The target is a DUF4440 domain-containing protein from Serratia, with the sequence: MLTVGYKKVIVMLLFTVMGSAHAVEELNSTRSGFGQAMAARDVEGIAQFFDEEGILVKQDGSLAKGRTEVKEGFREILADKNRRVRSVPDSSTTVQNGDIILRSGRWQLIDINGKVHEEWFASEVFRKNAQGKWVYLIDSPYNKLPN

The starting binder is a nanobody (VHH), with the sequence: EVQLVESGGGLVQPGGSLRLSCAASGRTSDNYMMAWFRQAPGQEREFVAGILVRLGVTLYADSVRGRFTNSRDNSKNTLYLQMNSLRAEDTAVYYCAAMPLEKLGGLTRPENYDYWGQGTLVTVSS

Folding the sequences together gives this model.
């Protein structure tokens, strides 16, 4: 009797966990794939993680709008071959609103020994596209204002 | 450079509706996050709803999702907030605000918004 109840609960939990894990994994997959393309310095691959109308906020505050301009913007970012950055764990604030996710978190400029030289907040806006994949609508990696 | 003017506030009974307007003028473009904030007496301004103007993407605080609708008429440079099923806790001064995308920061922080209207009072009372 109790074994049957546990099996029903387990099935319900597995179904719920699978649904939740799928949604979280999809966003994490986008961010991980973007990070891999950045590490590979693959400008074409980077742009595929952006919506066709996606926006990169460049360091000088100008906007790169659409994938063509986004590619050029990342080519400029990647020109600095000595730049090392990392996200700060547990620093992000995430708001989901249906097919939109807003994420903001701390990033650090570090040297080869891991010493922090600069810290800032980056803001990211994602949209779930028609294929069910999360893509960047806006990437603002040079936010001057604290979150 | 951007001027924002709110209107449409007033007194309404619980369960009622109001529509707020925010007319934008001056140097206007599609490169803004526009938002509604509200401030009740003794409270800090809190994010209510927002729109990424160029992309038409709307966002809502949890407390208003399903009751409030944020929209924009591009031809009139006007942001609207349709407020339905109003409750006493919705009583506040409502502000329209704009953040240039060049400075995109945390979307719920008032400090990240460069331009503000004067506010319009909404009172929900029986």
């Amino acid at each position: 009797m109790l074994t049957v109840g546990y099996k029903k609960v387990i099935v319900m939990l597995l179904f719920t966990v699978m649904g939740s894990a799928h949604a979280v994994e999809e966003l994490n997959s986008t961010r991980s794939g973007f990070g891999q393309a950045m590490a590979a310095r693959d400008v074409e691959g980077i742009a595929q993680f952006f919506d066709e109308e996606g926006i990169l906020v460049k360091q000088d505050g100008s906007l790169a709008k659409g994938r063509t301009e986004v590619k050029e913007g990342f080519r400029e970012i990647l020109a600095d071959k000595n730049r090392r950055v990392r996200s700060v764990p547990d620093s992000s604030t995430t708001v989901q609103n249906g097919d939109i996710i807003l994420r903001s978190g701390r990033w650090q400029l570090i040297d080869i020994n891991g010493k922090v030289h600069e810290e800032w907040f980056a803001s990211e806006v994602f949209r779930k596209n028609a294929q069910g994949k999360w893509v960047y609508l806006i990437d603002s990696p040079y936010n001057k204002l604290p979150n | 450079e951007v001027q924002l003017v709110e209107s449409g506030g007033g007194l309404v009974q619980p369960g009622g509706s109001l529509r707020l307007s925010c007319a934008a003028s001056g140097r206007t473009s599609d490169n803004y996050m526009m938002a509604w904030f509200r401030q009740a007496p003794g409270q800090e301004r809190e994010f209510v709803a927002g729109i990424l103007v160029r992309l038409g993407v709307t966002l809502y605080a949890d407390s208003v999702r399903g009751r409030f609708t944020n929209s924009r008429d591009n031809s009139k440079n006007t942001l609207y907030l349709q407020m339905n099923s109003l409750r006493a806790e919705d009583t506040a001064v409502y502000y329209c605000a704009a953040m240039p995308l060049e400075k995109l920061g945390g979307l719920t922080r008032p400090e990240n918004y460069d331009y503000w209207g004067q506010g319009t009072l909404v009172t929900v009372s029986s």

The site lies mainly on the target's strands, where Leu63, Ile100, Leu102, Leu137 and Ile138 offer a hydrophobic surface, with Lys65, Asn97, Asn143 and Asn147 as polar neighbors. The nanobody meets it chiefly through CDR2 and CDR3. Residues are numbered sequentially along each chain, not by an antibody scheme. All structures and binding effects described here are computed, and none has been tested by experiment.

The first step is Val57Asn + Leu101Ile. In the binder, Val57 of CDR2 rests on target Ile100, and Leu101 of CDR3 on target Leu63 and Ile138. The modelled interaction gets weaker, and the variant has no reliable placement. A polar amide may suit Ile100 poorly, or isoleucine may fit differently from leucine; the two effects cannot be separated.

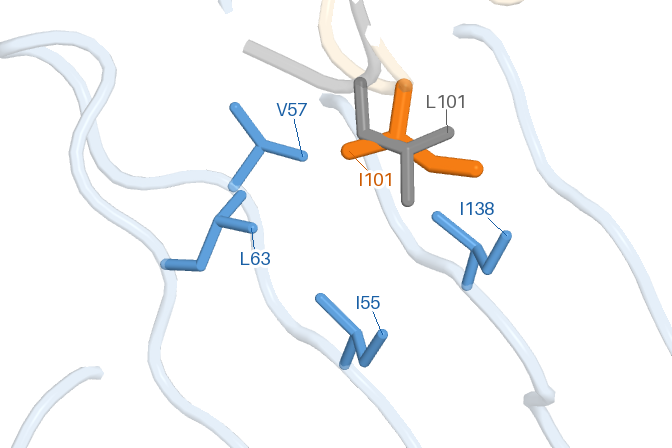
Leu101Ile beside target Ile55, Val57, Leu63 and Ile138, with the old side chain gray, the new one orange and target residues blue. Throughout, dashed lines are the polar contacts of just the one model drawn; the description keeps to bonds found in a majority of the models.

The starting design next receives Leu104Gln + Gly105Thr in CDR3. Leu104 lies against target Ser123, Ile138 and Ser140, with backbone hydrogen bonds to Ser140 and Asn143, while Gly105 only grazes Ser123 and Asn143. Again the modelled interaction weakens and the binding geometry is uncertain. Putting a polar group against Ile138 is a plausible cause, though threonine could also constrain the loop.

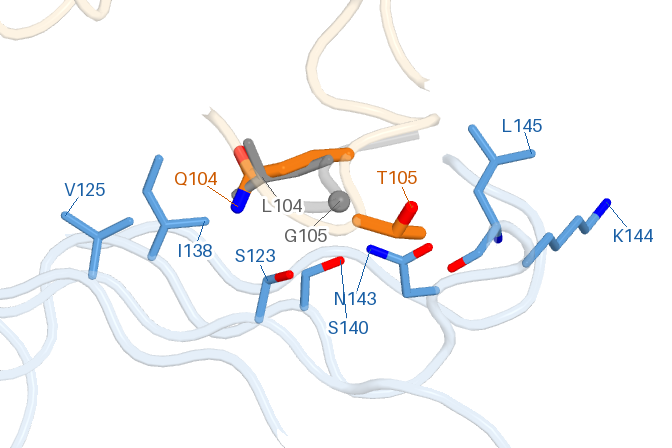
Leu104Gln + Gly105Thr overlaid on the earlier pose, near target Ser123, Ile138, Ser140 and Asn143.

In Asn31Asp + Leu55Phe, the replaced residues are Asn31 of CDR1, which touches target Leu63, and Leu55 of CDR2, which touches target Leu137. The modelled interaction becomes much stronger, making this the best design so far. Asp31 keeps its contact and adds a salt bridge to target Lys65, while Phe55 spreads over target Glu53, Gly54, Ile55, Leu137 and Ile138. Binder Arg54 also gains a hydrogen bond to the Glu53 backbone. Charge pairing and a broader nonpolar surface probably help, in unknown proportions.

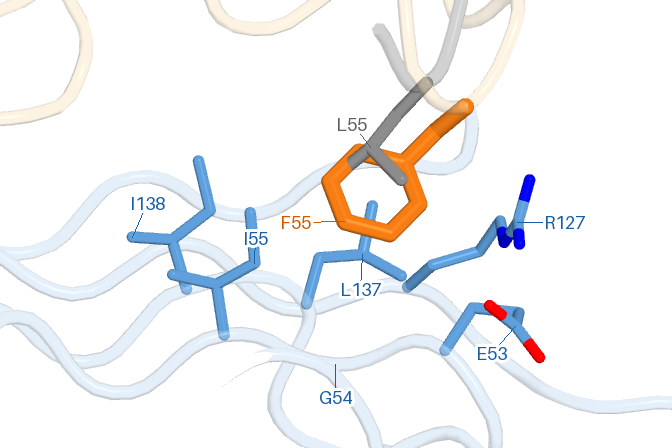
Leu55Phe among target Glu53, Gly54, Ile55, Arg127, Leu137 and Ile138.

Asp31Met + Phe55Leu alters the same two positions, which now hold the salt bridge and the broad aromatic contact. A far weaker modelled interaction results, with no dependable pose. Methionine cannot pair with target Lys65 and leucine covers less surface, so either could be responsible.

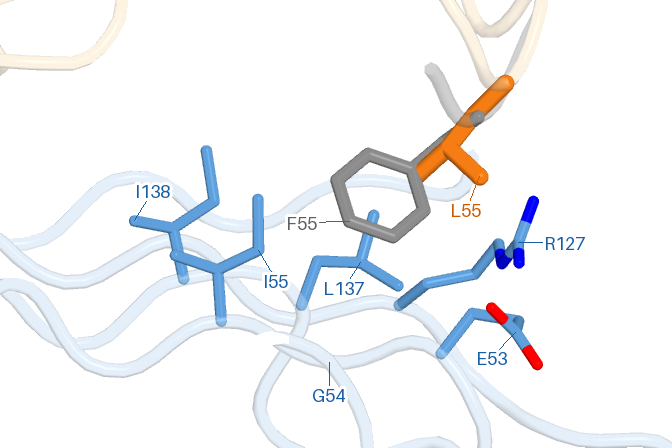
Phe55Leu overlaid on the earlier pose, near target Glu53, Ile55, Leu137 and Ile138.

The next step, Asp31Asn + Lys103Gly, replaces the partner of target Lys65 and a CDR3 lysine that only brushes target Asn143. The modelled interaction weakens sharply. The binder shifts, neither new residue holds a steady contact, and Arg54 loses touch with target Lys65. Loss of the salt bridge may explain this, although glycine could also loosen CDR3.

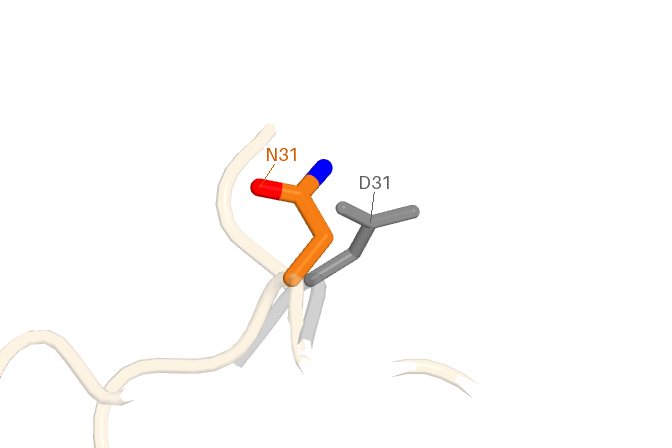
Asp31Asn with the old binder overlaid on the new pose, and no target residue near enough to draw.

Arg54Gln + Leu59Ala changes two CDR2 residues. Arg54 forms a salt bridge and a hydrogen bond with target Glu53 and lies against Ile55 and the like-charged Lys65; Leu59 now touches target Asn97. The pair makes the modelled interaction weaker. Ala59 still reaches Asn97, but Gln54 hardly meets Glu53 or Ile55, suggesting that the arginine's bonds outweigh any repulsion from Lys65.

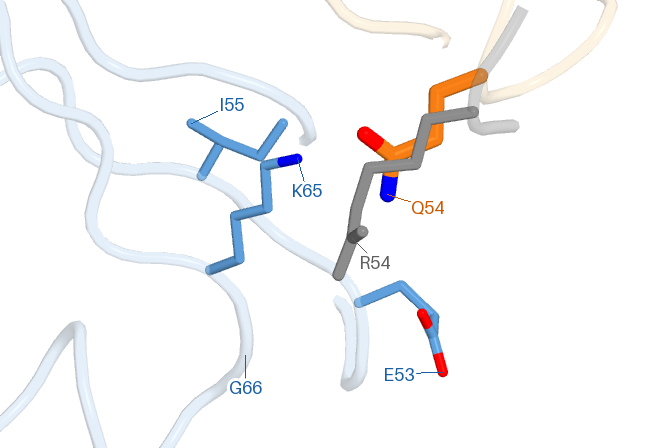
Arg54Gln beside target Glu53, Ile55 and Lys65.

Leu59Ile + Gly105Tyr follows, replacing the leucine at target Asn97 and the glycine that skims target Ser123 and Asn143. The modelled interaction gets stronger, and both replacements are kept. Ile59 settles on target Ile100 and Leu102, and Tyr105 lies against Asn143, although binder Leu104 loses its backbone bond to that residue. Improved packing at either position could account for the gain.

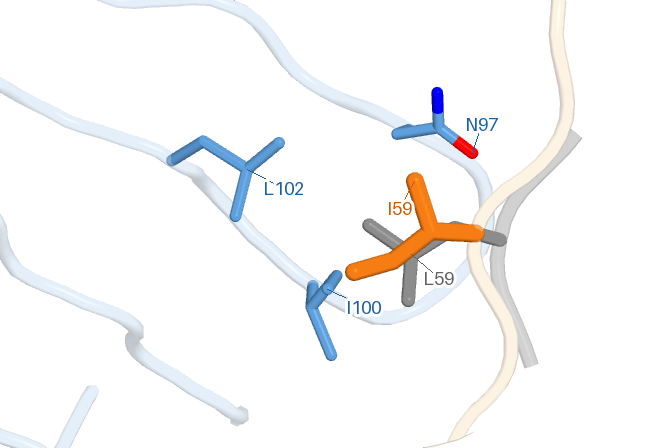
Leu59Ile beside target Asn97, Ile100 and Leu102.

Phe55Asp acts alone on the ring covering target Glu53, Gly54, Ile55, Leu137 and Ile138, at a position whose backbone now bonds to target Arg127. The modelled interaction is much weaker, and no convincing pose emerges. A small carboxylate is presumably ill suited to a largely hydrophobic patch bordered by the acidic Glu53.

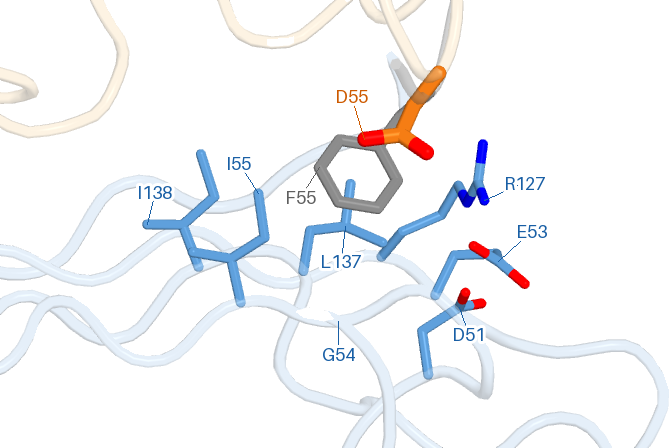
Phe55Asp overlaid on the earlier pose, near target Glu53, Ile55, Arg127, Leu137 and Ile138.

With Ile59His, the binder exchanges the side chain resting on target Ile100 and Leu102. This greatly weakens the modelled interaction and leaves the placement unresolved. A polar, rigid ring probably fits these aliphatic neighbors poorly.

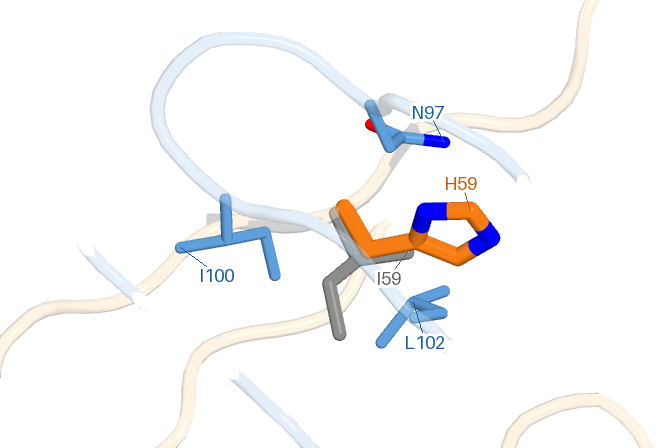
Ile59His overlaid on the earlier pose, near target Asn97, Ile100 and Leu102.

Arg54His + Leu104Glu replaces the arginine bonded to target Glu53 and the leucine against target Ile138. The modelled interaction is far weaker here too, without a trustworthy pose. Histidine lacks arginine's reach and dependable charge, and glutamate brings charge to a nonpolar contact; either might be enough.

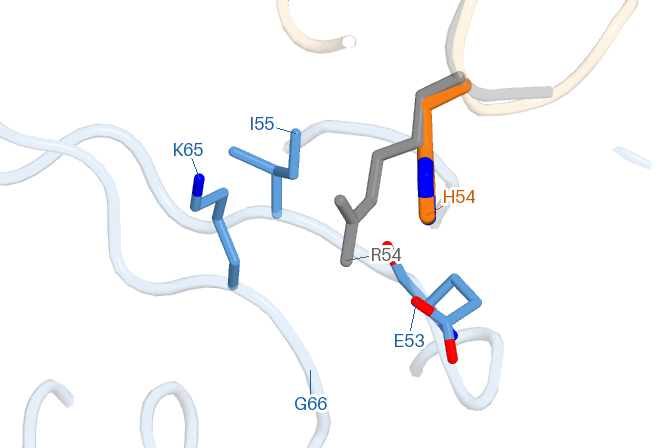
Arg54His overlaid on the earlier pose, near target Glu53, Ile55 and Lys65.

Leu104Val shortens the binder side chain that meets target Ile138. The modelled interaction is essentially unchanged, and leucine stays. Valine preserves the contact, while small gains and losses occur elsewhere. Together with the glutamine and glutamate variants, this suggests that nonpolar character matters more here than exact size.

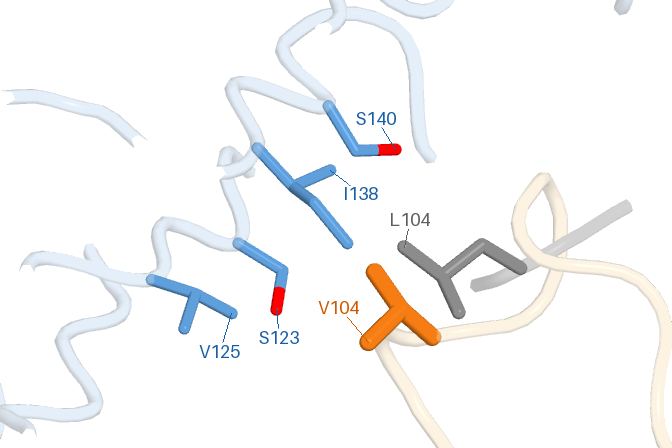
Leu104Val beside target Ser123, Val125, Ile138 and Ser140.

In Leu52Glu + Leu101Phe, both original binder leucines touch target Ile138, and Leu101 also meets Leu63. The result is a much weaker modelled interaction with no well-defined pose. Burying a charge at 52 and crowding the surface at 101 are both possible explanations.

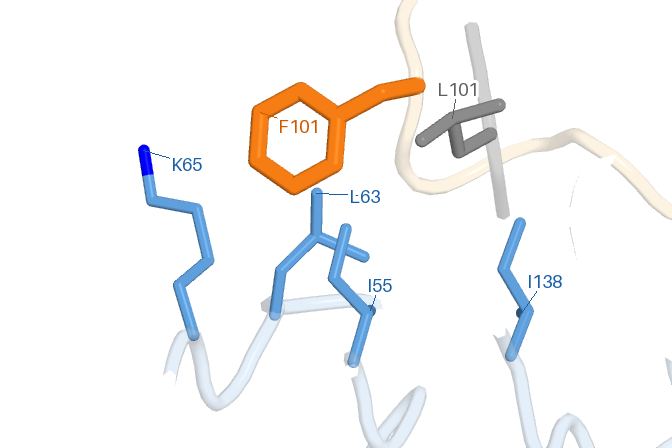
Leu101Phe overlaid on the earlier pose, near target Ile55, Leu63, Lys65 and Ile138.

Arg54Ile changes only the arginine that bonds to target Glu53 and lies along Ile55 and Lys65. The modelled interaction weakens greatly. Ile54 retains just the Ile55 contact, and neighboring binder Phe55 and Val57 lose their hold on target Arg127; new contacts elsewhere do not compensate. As the glutamine and histidine variants also suggest, this position seems to need a long, positive side chain.

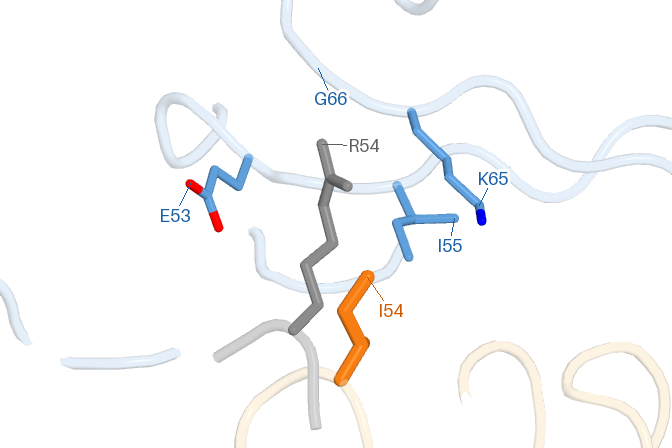
Arg54Ile beside target Glu53, Ile55 and Lys65.

Leu52Phe enlarges a CDR2 residue that rests on target Ile138. It makes little difference to the modelled interaction and is not retained. The ring additionally reaches target Ile100 and Val125, while binder Ile59 loses target Leu102. There appears to be room for it, but the added contacts bring no clear advantage.

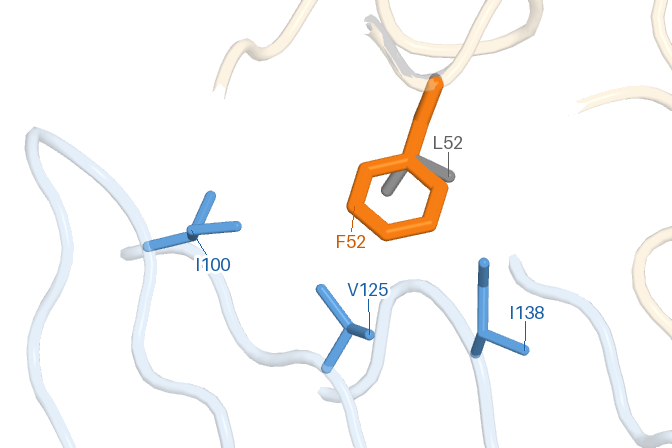
Leu52Phe among target Ile100, Val125 and Ile138.

Tyr105Arg replaces the CDR3 ring lying against target Asn143. The modelled interaction strengthens, and this becomes the best design so far. Arg105 keeps that contact, extends to target Leu145 and hydrogen bonds to the Pro146 backbone, while binder Leu104 regains its packing and backbone bond with target Ser140. Arginine's length and hydrogen-bond donors probably suit this loop's backbone carbonyls.

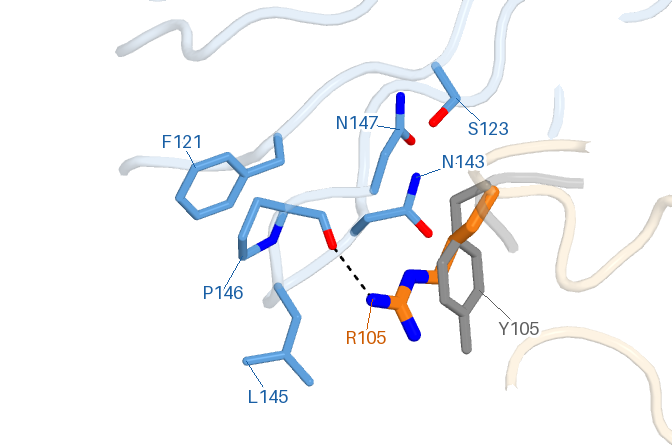
Tyr105Arg beside target Asn143, Leu145, Pro146 and Asn147.

On this background comes Ile59Gln + Leu101Val. Ile59 now touches target Asn97, and Leu101 still spans target Leu63 and Ile138. A much weaker modelled interaction follows, and the binder cannot be placed with confidence. Valine may be too short for that span, or glutamine too polar so near target Ile100 and Leu102.

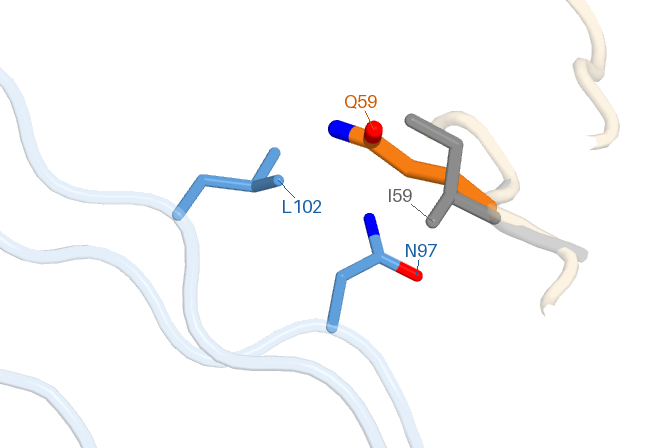
Ile59Gln overlaid on the earlier pose, near target Asn97 and Leu102.

Leu101Gln changes only the binder's contact with target Leu63 and Ile138. The modelled interaction gets far weaker. The nanobody adopts a different pose, in which Gln101 has no consistent partner. Since glutamine is similar in size, the loss of hydrophobic character is the likely cause.

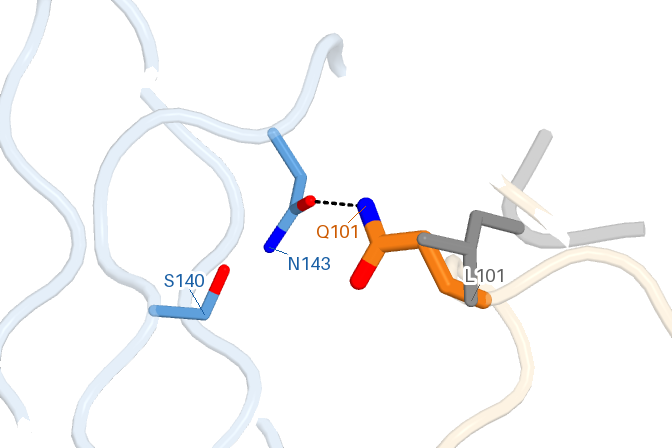
Leu101Gln with the old binder overlaid on the new pose, near target Ser140 and Asn143.

Arg109Lys alters a CDR3 residue that lies against target Asn147 and hydrogen bonds to its backbone. The modelled interaction holds about level, so arginine remains. Lysine makes both contacts, suggesting that either long, positive side chain serves.

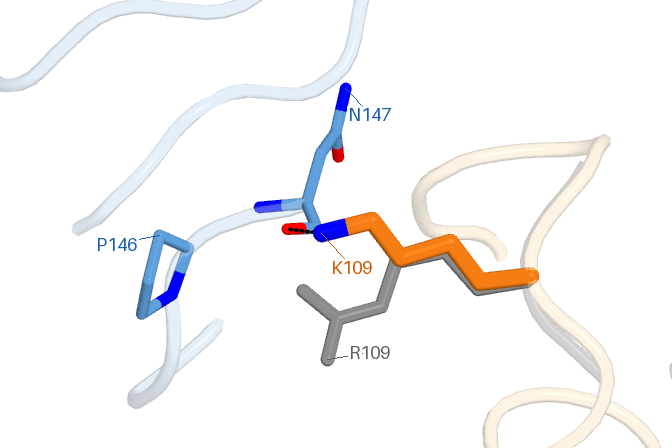
Arg109Lys beside target Pro146 and Asn147.

The best design overall carries Asn31Asp + Leu55Phe + Leu59Ile + Gly105Arg. Its modelled interaction is much stronger than that of the start, and its interface is predicted with confidence. Its sequence is: EVQLVESGGGLVQPGGSLRLSCAASGRTSDDYMMAWFRQAPGQEREFVAGILVRFGVTIYADSVRGRFTNSRDNSKNTLYLQMNSLRAEDTAVYYCAAMPLEKLRGLTRPENYDYWGQGTLVTVSS

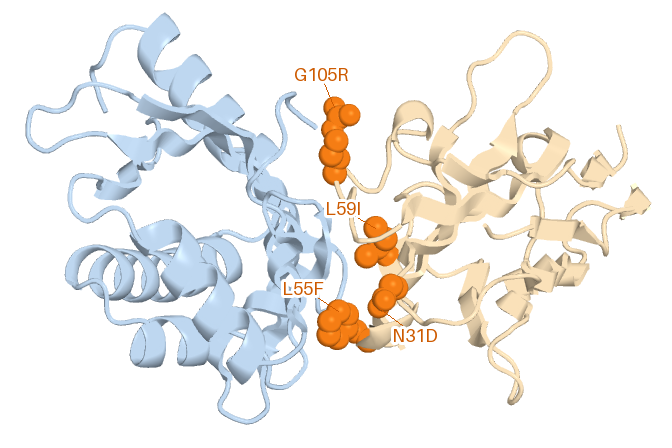
The final complex, with the target pale blue, the binder pale orange and side chains that differ from the start as orange spheres.

The predictions favor a hydrophobic center around target Ile138, made from binder Phe55, Leu101 and nonpolar residues at 52 and 104. Position 52 accepts leucine or phenylalanine and 104 leucine or valine, whereas every variant lacking Leu101 fares worse, though only glutamine is tried alone. Aliphatic residues at binder 57 and 59 appear to suit the region around target Asn97 and Ile100.

Around this center, the predictions favor binder Arg54 opposite target Glu53, Arg105 along the target's Asn143 to Pro146 loop, and arginine or lysine at 109 beside target Asn147. Binder Asp31 opposite target Lys65 also looks useful, although its contribution is never isolated. The changes to avoid are polar or charged side chains on the hydrophobic surface, most clearly at binder 55, 59 and 101, and replacements that give up the salt bridges beside it.